The target is a Bet v I/major latex protein domain-containing protein from Populus, and the sequence shown may be just one domain of it. The site lies mostly on its β-strands, which offer hydrophobic side chains, polar groups and exposed backbone.

Target: MGVITLENEFAVAVAPAKLFKAYCLEIDTLLPKILPEHIKSSEIIEGNGGPGTIRKITFAEGKELSYAKQKIEAIDEENLTYSFSLIEANVWKDAVEKVTYEHKFVPTPEGGSICKRTSTYYIKGDA

Starting binder, a 113-residue nanobody: DVQLVESGGGLVQPGGSLRLSCAASESILFFALMAWYRQGPGEQRELVAVINYQGDTQYADSVKGRFTISRDNAKNMVYLLMSNLRPEDTAVYYCNRFGFTPWGQGTQVTVSS

This is the structural model for those sequences.
């Protein structure tokens, strides 16, 4: 099994606590509204919004990826960190076991945020 | 299946720059990792850079600060911008989905001493 870690950071013109709340707590209702060309729906299929919760994300028609299942790994409101894994996707076949995303929201002097993201891919086999 | 065609290789002087292109025959998957690899004469193929759909990246230590991987999802393109090239960057460069084994023809980069 191979493991690869990728990194990014990007700026958003929304304060860190507000961005965290929207991204982590309200995403089921917001995501299809703000990304309708990509996301058809997001719904909880297990759990009640805390760690261990599983969501099913259904992607827009015409995308090769039609769905993914997300598991919430950790929510830390005090430190503004949020992590989740994508544990199932219809297009992985036997190539990917899971992908874990870790986010930290950091304030900027202008009143916005920097989102720091680490993505870790767990590749099936040694290919 | 997605077919990938590398281009943009050539002969360049040390310190020069070159941009490699990887054209995909169809839309690249949301969760597919795209990568550039290279293989020098008598060497094993090595990973150079990786990018996911969201633009998160990883680089081999030997190219950090000199190479930039990027992608244009609307055009189904992946790029490798190589700057401050050195003779040891001479290799055939391959674009592939990370972890997949059929390799294309690659594109030759030669950095003349």
């Amino acid at each position: 099994m191979g493991v690869i870690t990728l990194e990014n950071e990007f700026a958003v013109a929304v304060a860190p606590a507000k961005l965290f709340k929207a991204y982590c707590l309200e995403i089921d209702t917001l995501l299809p509204k703000i990304l309708p060309e990509h996301i058809k729906s997001s719904e909880i299929i297990e759990g009640n919004g805390g760690p261990g919760t599983i969501r099913k994300i259904t992607f827009a028609e015409g995308k090769e990826l039609s769905y993914a299942k997300q598991k919430i790994e950790a929510i830390d409101e005090e430190n503004l960190t949020y992590s989740f894994s994508l544990i199932e996707a219809n297009v992985w076949k036997d190539a990917v076991e899971k992908v874990t995303y870790e986010h930290k929201f950091v304030p900027t002097p202008e009143g916005g945020s920097i989102c720091k993201r680490t993505s870790t891919y767990y590749i099936k086999g040694d290919a | 299946d997605v077919q990938l065609v590398e281009s943009g290789g050539g002969l360049v002087q040390p310190g020069g720059s070159l941009r490699l292109s990887c054209a995909a025959s169809e839309s690249i998957l949301f969760f597919a990792l795209m990568a550039w690899y290279r293989q020098g004469p008598g060497e094993q193929r090595e990973l150079v850079a990786v990018i996911n759909y969201q633009g998160d990246t990883q680089y081999a230590d030997s190219v950090k600060g000199r190479f930039t991987i990027s992608r244009d999802n609307a055009k189904n393109m992946v790029y490798l911008l190589m700057s401050n090239l050195r003779p040891e960057d001479t290799a055939v460069y391959y674009c592939n989905r990370f972890g997949f084994t059929p390799w294309g023809q690659g594109t030759q980069v030669t950095v003349s001493s």

Every structure and effect on binding described here was computed, not measured. Numbering is sequential along each chain, with no antibody scheme applied.

In the starting model, the binder's CDR2 loop lay along target I4 to N8 and reached Y101, R117, S119 and Y121. CDR1 touched target Y121 and a hydrophobic patch including L65 and L86, while CDR3 met target I4 and I123. Each mutant carried one swap in the best binder so far, called the parent, and was compared with it.

## Mutant 1: D56F

Predicted binding dropped with D56F. The parent's CDR2 aspartate formed a salt bridge with target R117, hydrogen-bonded to N8 and S119, and rested against L6 and E7. Phenylalanine, uncharged and nonpolar, touched only target N8. The binder shifted, and its N52, Q54 and T57 lost hydrogen bonds too.

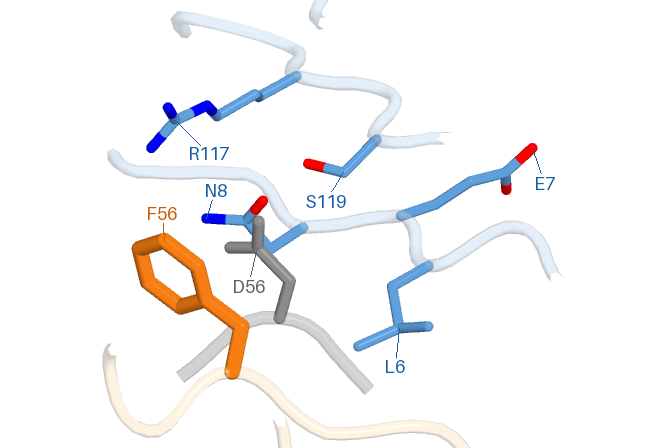
D56F near target L6, E7, N8, R117 and S119, with the old side chain gray, the new one orange and target residues blue. In every panel, a dashed line is a polar contact in that particular model; the description keeps to bonds found in a majority of the models.

## Mutant 2: Q58M

Mutant Q58M roughly preserved modelled binding. Glutamine at this CDR2 position touched target I4 and hydrogen-bonded to the T5 backbone. Methionine gave up that bond but lay against both target I4 and L6, perhaps an even trade of polar for hydrophobic contact. The parent kept Q58.

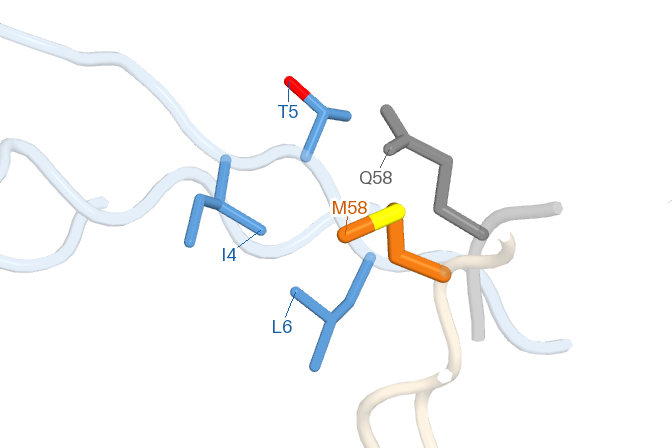
Q58M beside target I4, T5 and L6.

## Mutant 3: D56Y

Under D56Y, the computed interface became far weaker. The binder could not be placed reliably, so there were no new contacts to read. Tyrosine can hydrogen-bond, but its large neutral ring probably could not replace a compact carboxylate among target N8, R117 and S119.

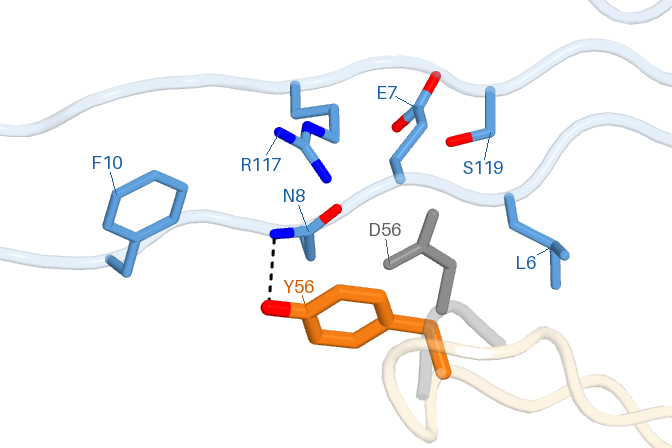
D56Y with target L6, E7, N8, F10, R117 and S119.

## Mutant 4: T57S

With T57S, the binder was expected to bind less tightly. Both residues made the same backbone-to-backbone hydrogen bond from CDR2 to target E7. The losses fell nearby: binder V50 and Q58 came off target I4, and binder D56 came off target E7. Threonine's branched side chain favors an extended backbone, so it may have held these neighbors in position.

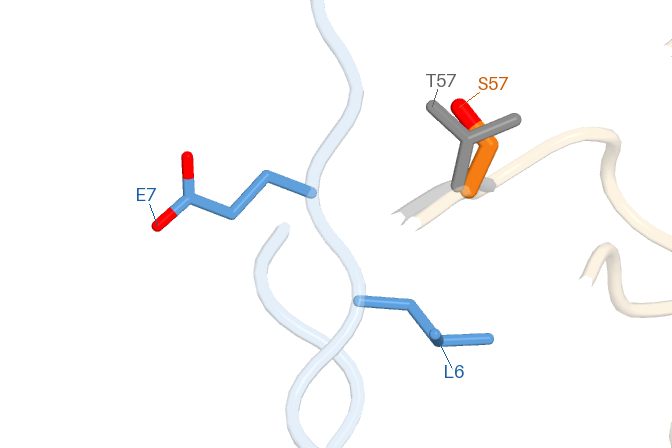
T57S alongside target L6 and E7.

## Mutant 5: D56N

The D56N form was predicted to grip the target far less tightly, and it gave no dependable bound arrangement. Asparagine is nearly the size of aspartate and still forms hydrogen bonds, but it is neutral and replaces an acceptor oxygen with a donor group. This suggested that the carboxylate itself, paired with target R117, mattered beyond its size.

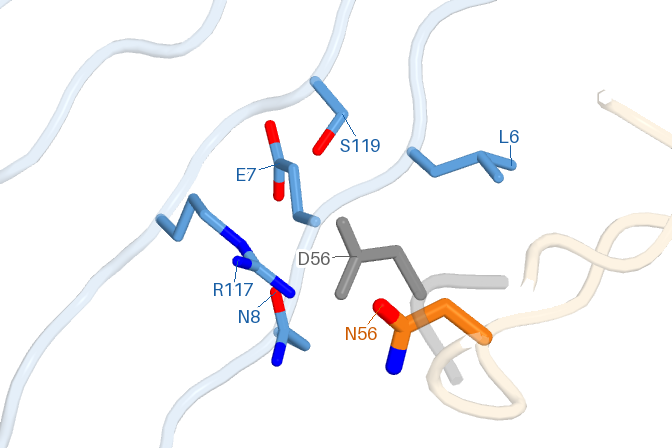
D56N among target L6, E7, N8, R117 and S119.

## Mutant 6: I51L

Against the parent, the computed outcome for I51L was a wash. Either side chain at this CDR2 position only grazed target L6. Binder Q58 gained contact with target L6, while binder F31 and V50 lost target W92 and I4, respectively. These rearrangements brought no net benefit, and I51 stayed.

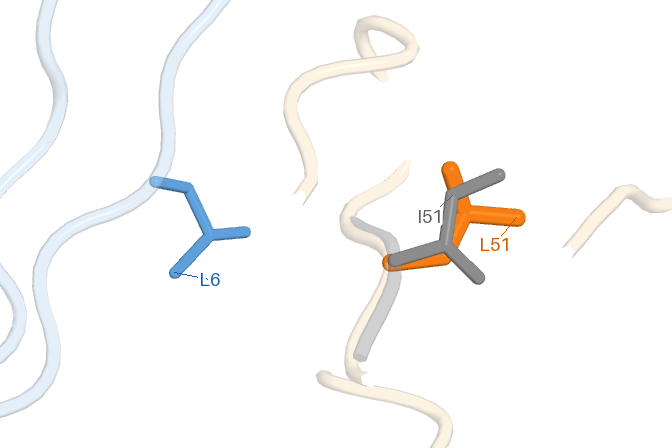
I51L next to target L6.

## Mutant 7: F98W

Given F98W, predicted binding stayed about level. Both aromatic rings at this CDR3 position sat against target I4 and I123. The larger tryptophan found no new partner, suggesting that phenylalanine already covered this hydrophobic spot adequately. The swap was not kept.

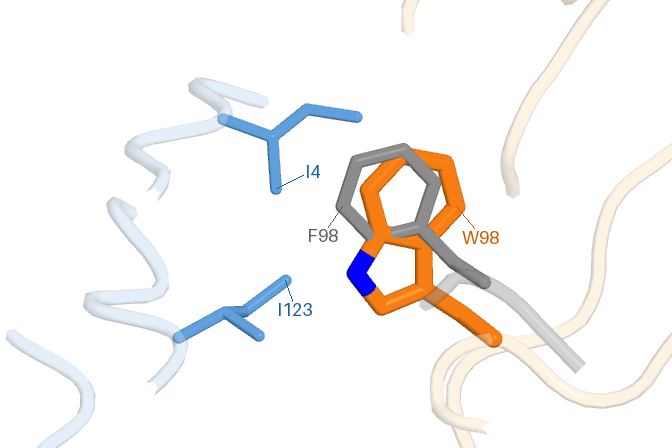
F98W with target I4 and I123.

## Mutant 8: G99R

Mutant G99R showed enhanced binding in the model. Glycine, lacking a side chain, had only brushed target A127. Arginine reached from CDR3 to lie against target I123 and hydrogen-bond to the backbone of G125. Its long hydrocarbon stem and hydrogen-donating tip plausibly suited a place where a hydrophobic strand residue gives way to a loop. G99R was carried forward in the new parent.

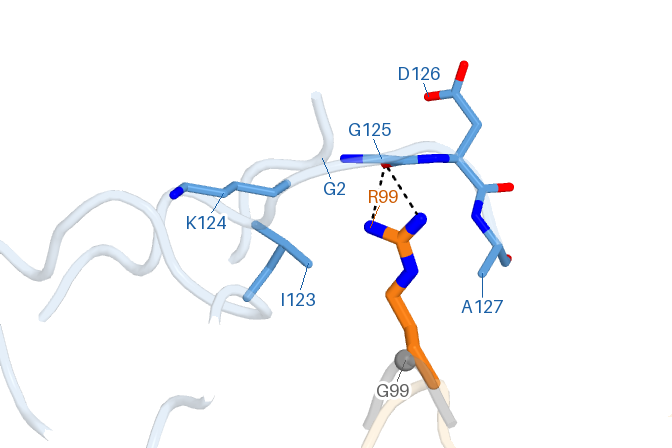
G99R near target G2 and the stretch from I123 to A127.

## Mutant 9: R99L

Under R99L, the predicted interface became weaker. Leucine touched target A127 but lost both the I123 contact and the bond to G125. A new contact between binder Q54 and target Y101 did not compensate. Hydrophobicity apparently could not substitute for arginine's reach or polar tip, so R99 remained.

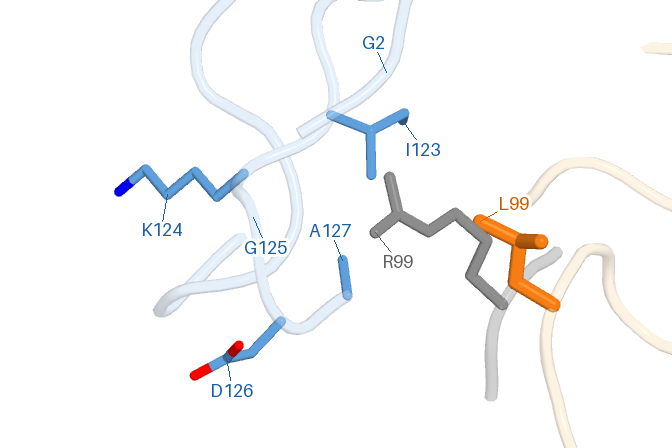
R99L near target G2 and residues I123 to A127.

## Mutant 10: L33G

With L33G, the binder was expected to bind far less tightly. The parent's CDR1 leucine rested on the ring of target Y121, whereas the mutant had no trustworthy placement. Glycine removes that hydrophobic surface and loosens the backbone, and either change could have contributed.

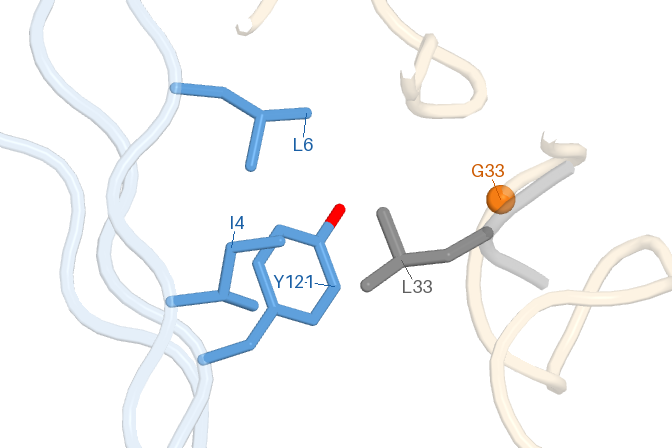
L33G laid onto the parent's pose, with target I4, L6 and Y121.

## Mutant 11: F30Y

The F30Y form gripped the target about as tightly in the prediction. Binder F30, in CDR1, had met target L65 at the start but lay against F59 in this parent. Tyrosine only skimmed target E64, and binder R99 lost its bond to target G125. The contacts did not explain why these losses cost so little, though they hinted that neither interaction was essential. The parent kept F30.

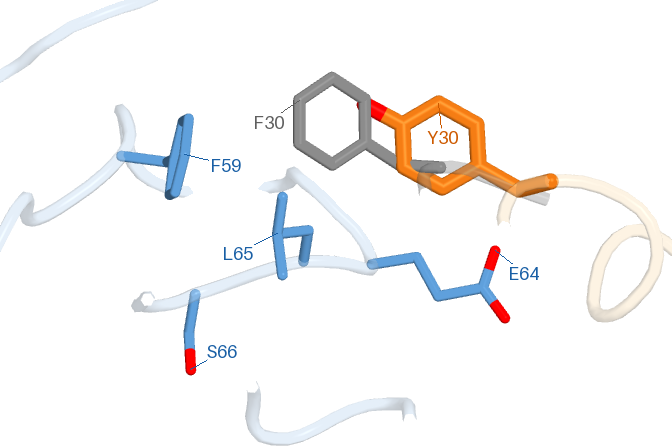
F30Y with target F59, E64, L65 and S66.

## Mutant 12: N52T

Relative to the parent, the modelled outcome for N52T was a large loss. This CDR2 asparagine touched target L6 and Y121 and hydrogen-bonded to S119 and Y121. With threonine, no convincing complex emerged. Its shorter, branched side chain probably could not span the two target hydroxyls as the amide had.

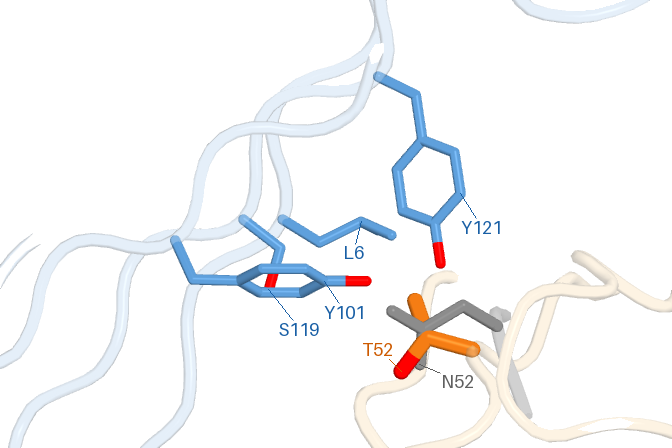
N52T among target L6, Y101, S119 and Y121.

## Mutant 13: L33Y

Computed binding fell sharply with L33Y. An aromatic residue might seem a good partner for target Y121, but leucine's contact there gave way to an uncertain pose. Taken with the glycine result, this suggested a space suited to a medium-sized nonpolar side chain.

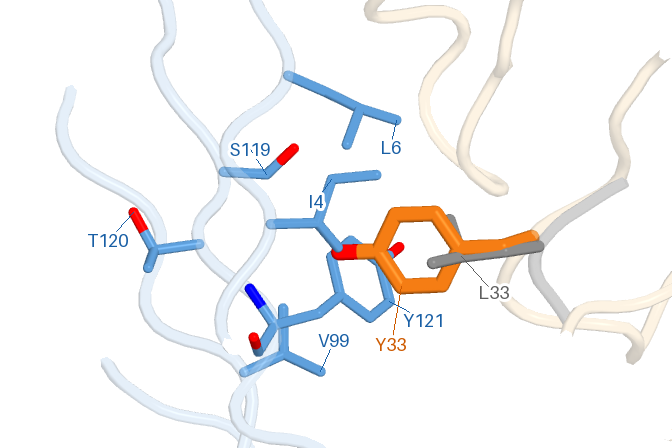
L33Y overlaid on the parent's pose, with target I4, L6, V99, S119, T120 and Y121.

## Mutant 14: D56S

Mutant D56S had greatly diminished predicted binding. Serine still touched target L6 and hydrogen-bonded to N8, and it added a bond to the E7 backbone. However, the salt bridge to target R117 and the bond to S119 were gone. Binder N52 also lost its hydrogen bonds, and V50 left target I4.

At the binder's N-terminus, V2 gained contact and a backbone hydrogen bond with target E64, but binder D1 came close to that same negative charge. As with asparagine, a polar side chain without the charge seemed insufficient at position 56.

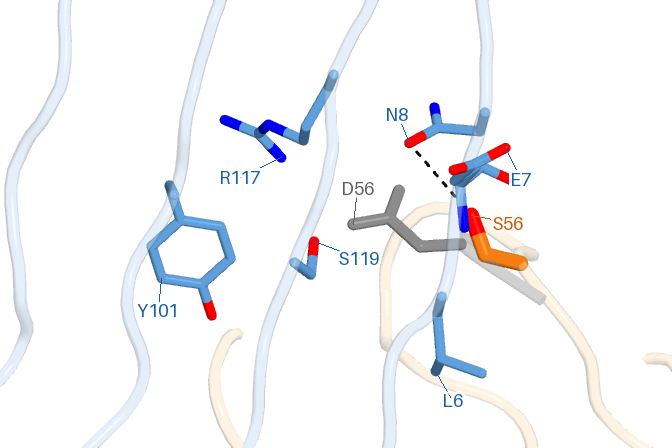
D56S with target L6, E7, N8, Y101, R117 and S119.

## Mutant 15: Q54L

Under Q54L, the modelled interface became stronger. The CDR2 glutamine had hydrogen-bonded to target Y101. Leucine instead nestled against target Y101 and R117, while its backbone bonded to N8 and R117. Binder Y53 now supplied a hydrogen bond to target Y101 and binder F30 met target H38, although binder R99 lost its bond to target G125.

A tyrosine ring and an arginine stem both offer nonpolar surface, which leucine may have used to seat the loop better. Q54L joined G99R in the parent.

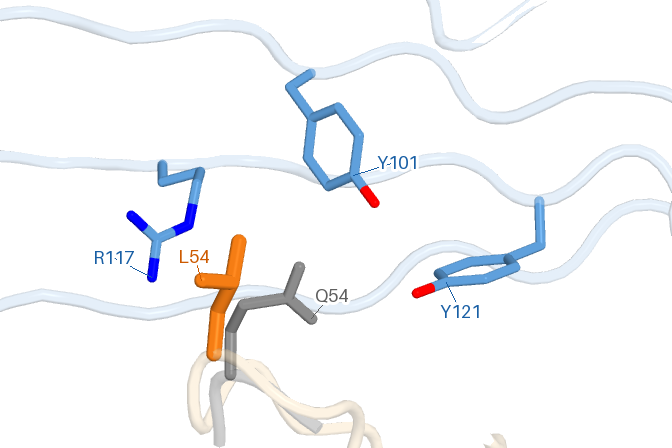
Q54L beside target Y101, R117 and Y121.

## Mutant 16: L33K

With L33K, much looser binding was expected. Leucine had lain against target Y121, but the lysine mutant could not be positioned with confidence. Burying a charge near target I4, L6 and Y121 would likely mean shedding water without gaining an acidic partner.

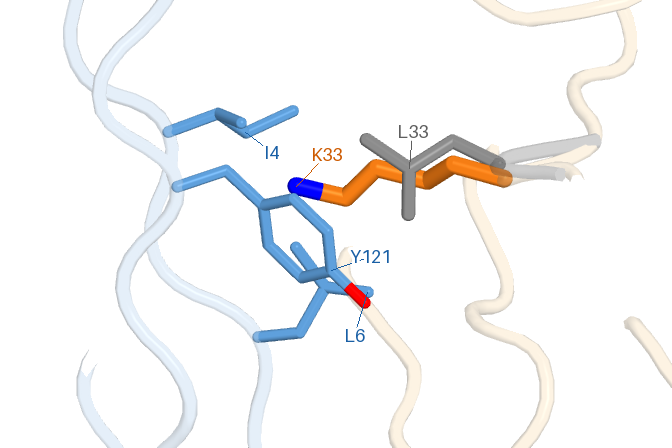
L33K placed on the parent's pose, with target I4, L6 and Y121.

## Mutant 17: L33R

The L33R form was predicted to hold the target far less tightly. Again, replacing the leucine beside target Y121 left no reliable pose. Arginine had suited binder position 99, but here its length and charge probably conflicted with hydrophobic surroundings. L33 stayed.

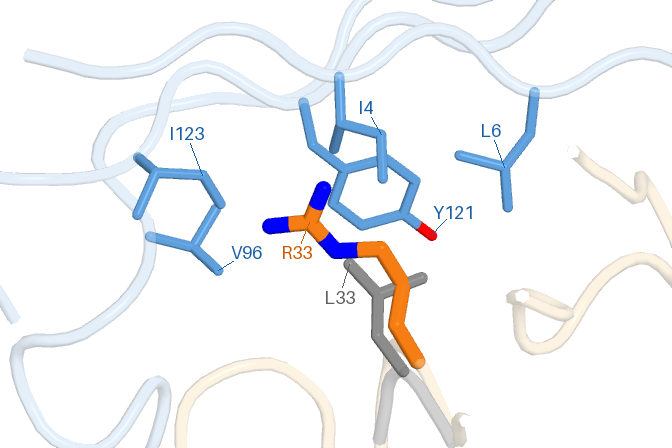
L33R superimposed on the parent's pose, with target I4, L6, V96, Y121 and I123.

## The resulting design

The best design was Q54L+G99R. Its predicted binding was far better than that of the starting nanobody, and its interface was modelled with moderate confidence.

Final binder: DVQLVESGGGLVQPGGSLRLSCAASESILFFALMAWYRQGPGEQRELVAVINYLGDTQYADSVKGRFTISRDNAKNMVYLLMSNLRPEDTAVYYCNRFRFTPWGQGTQVTVSS

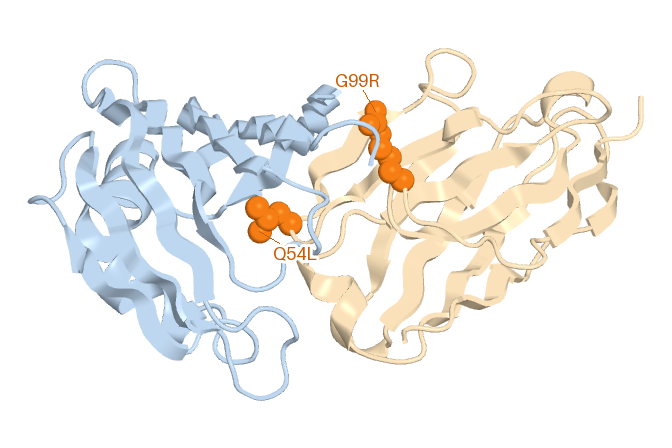
The final complex, with the target pale blue, the binder pale orange and the Q54L+G99R side chains as orange spheres.

The predictions favor a binder anchored on the target's strands through CDR2. Its polar core is binder D56, facing target R117, N8 and S119, and binder N52, bridging target S119 and Y121. Threonine is preferred over serine at binder position 57, where the backbone pairs with target E7.

Around that core, they favor well-fitted nonpolar contact: binder L33 on target Y121, binder L54 on target Y101 and R117, and an aromatic ring at binder position 98 over target I4 and I123. Arginine is favored at binder position 99, where its contact with target I123 persisted even when its hydrogen bond did not. Binder positions 30, 51, 58 and 98 each tolerated the one swap tried, without benefit.

The swaps to avoid, by these predictions, are those that remove the charge at binder position 56, shorten N52 to threonine, trade R99 for leucine, or put glycine, tyrosine or a positive charge in place of L33.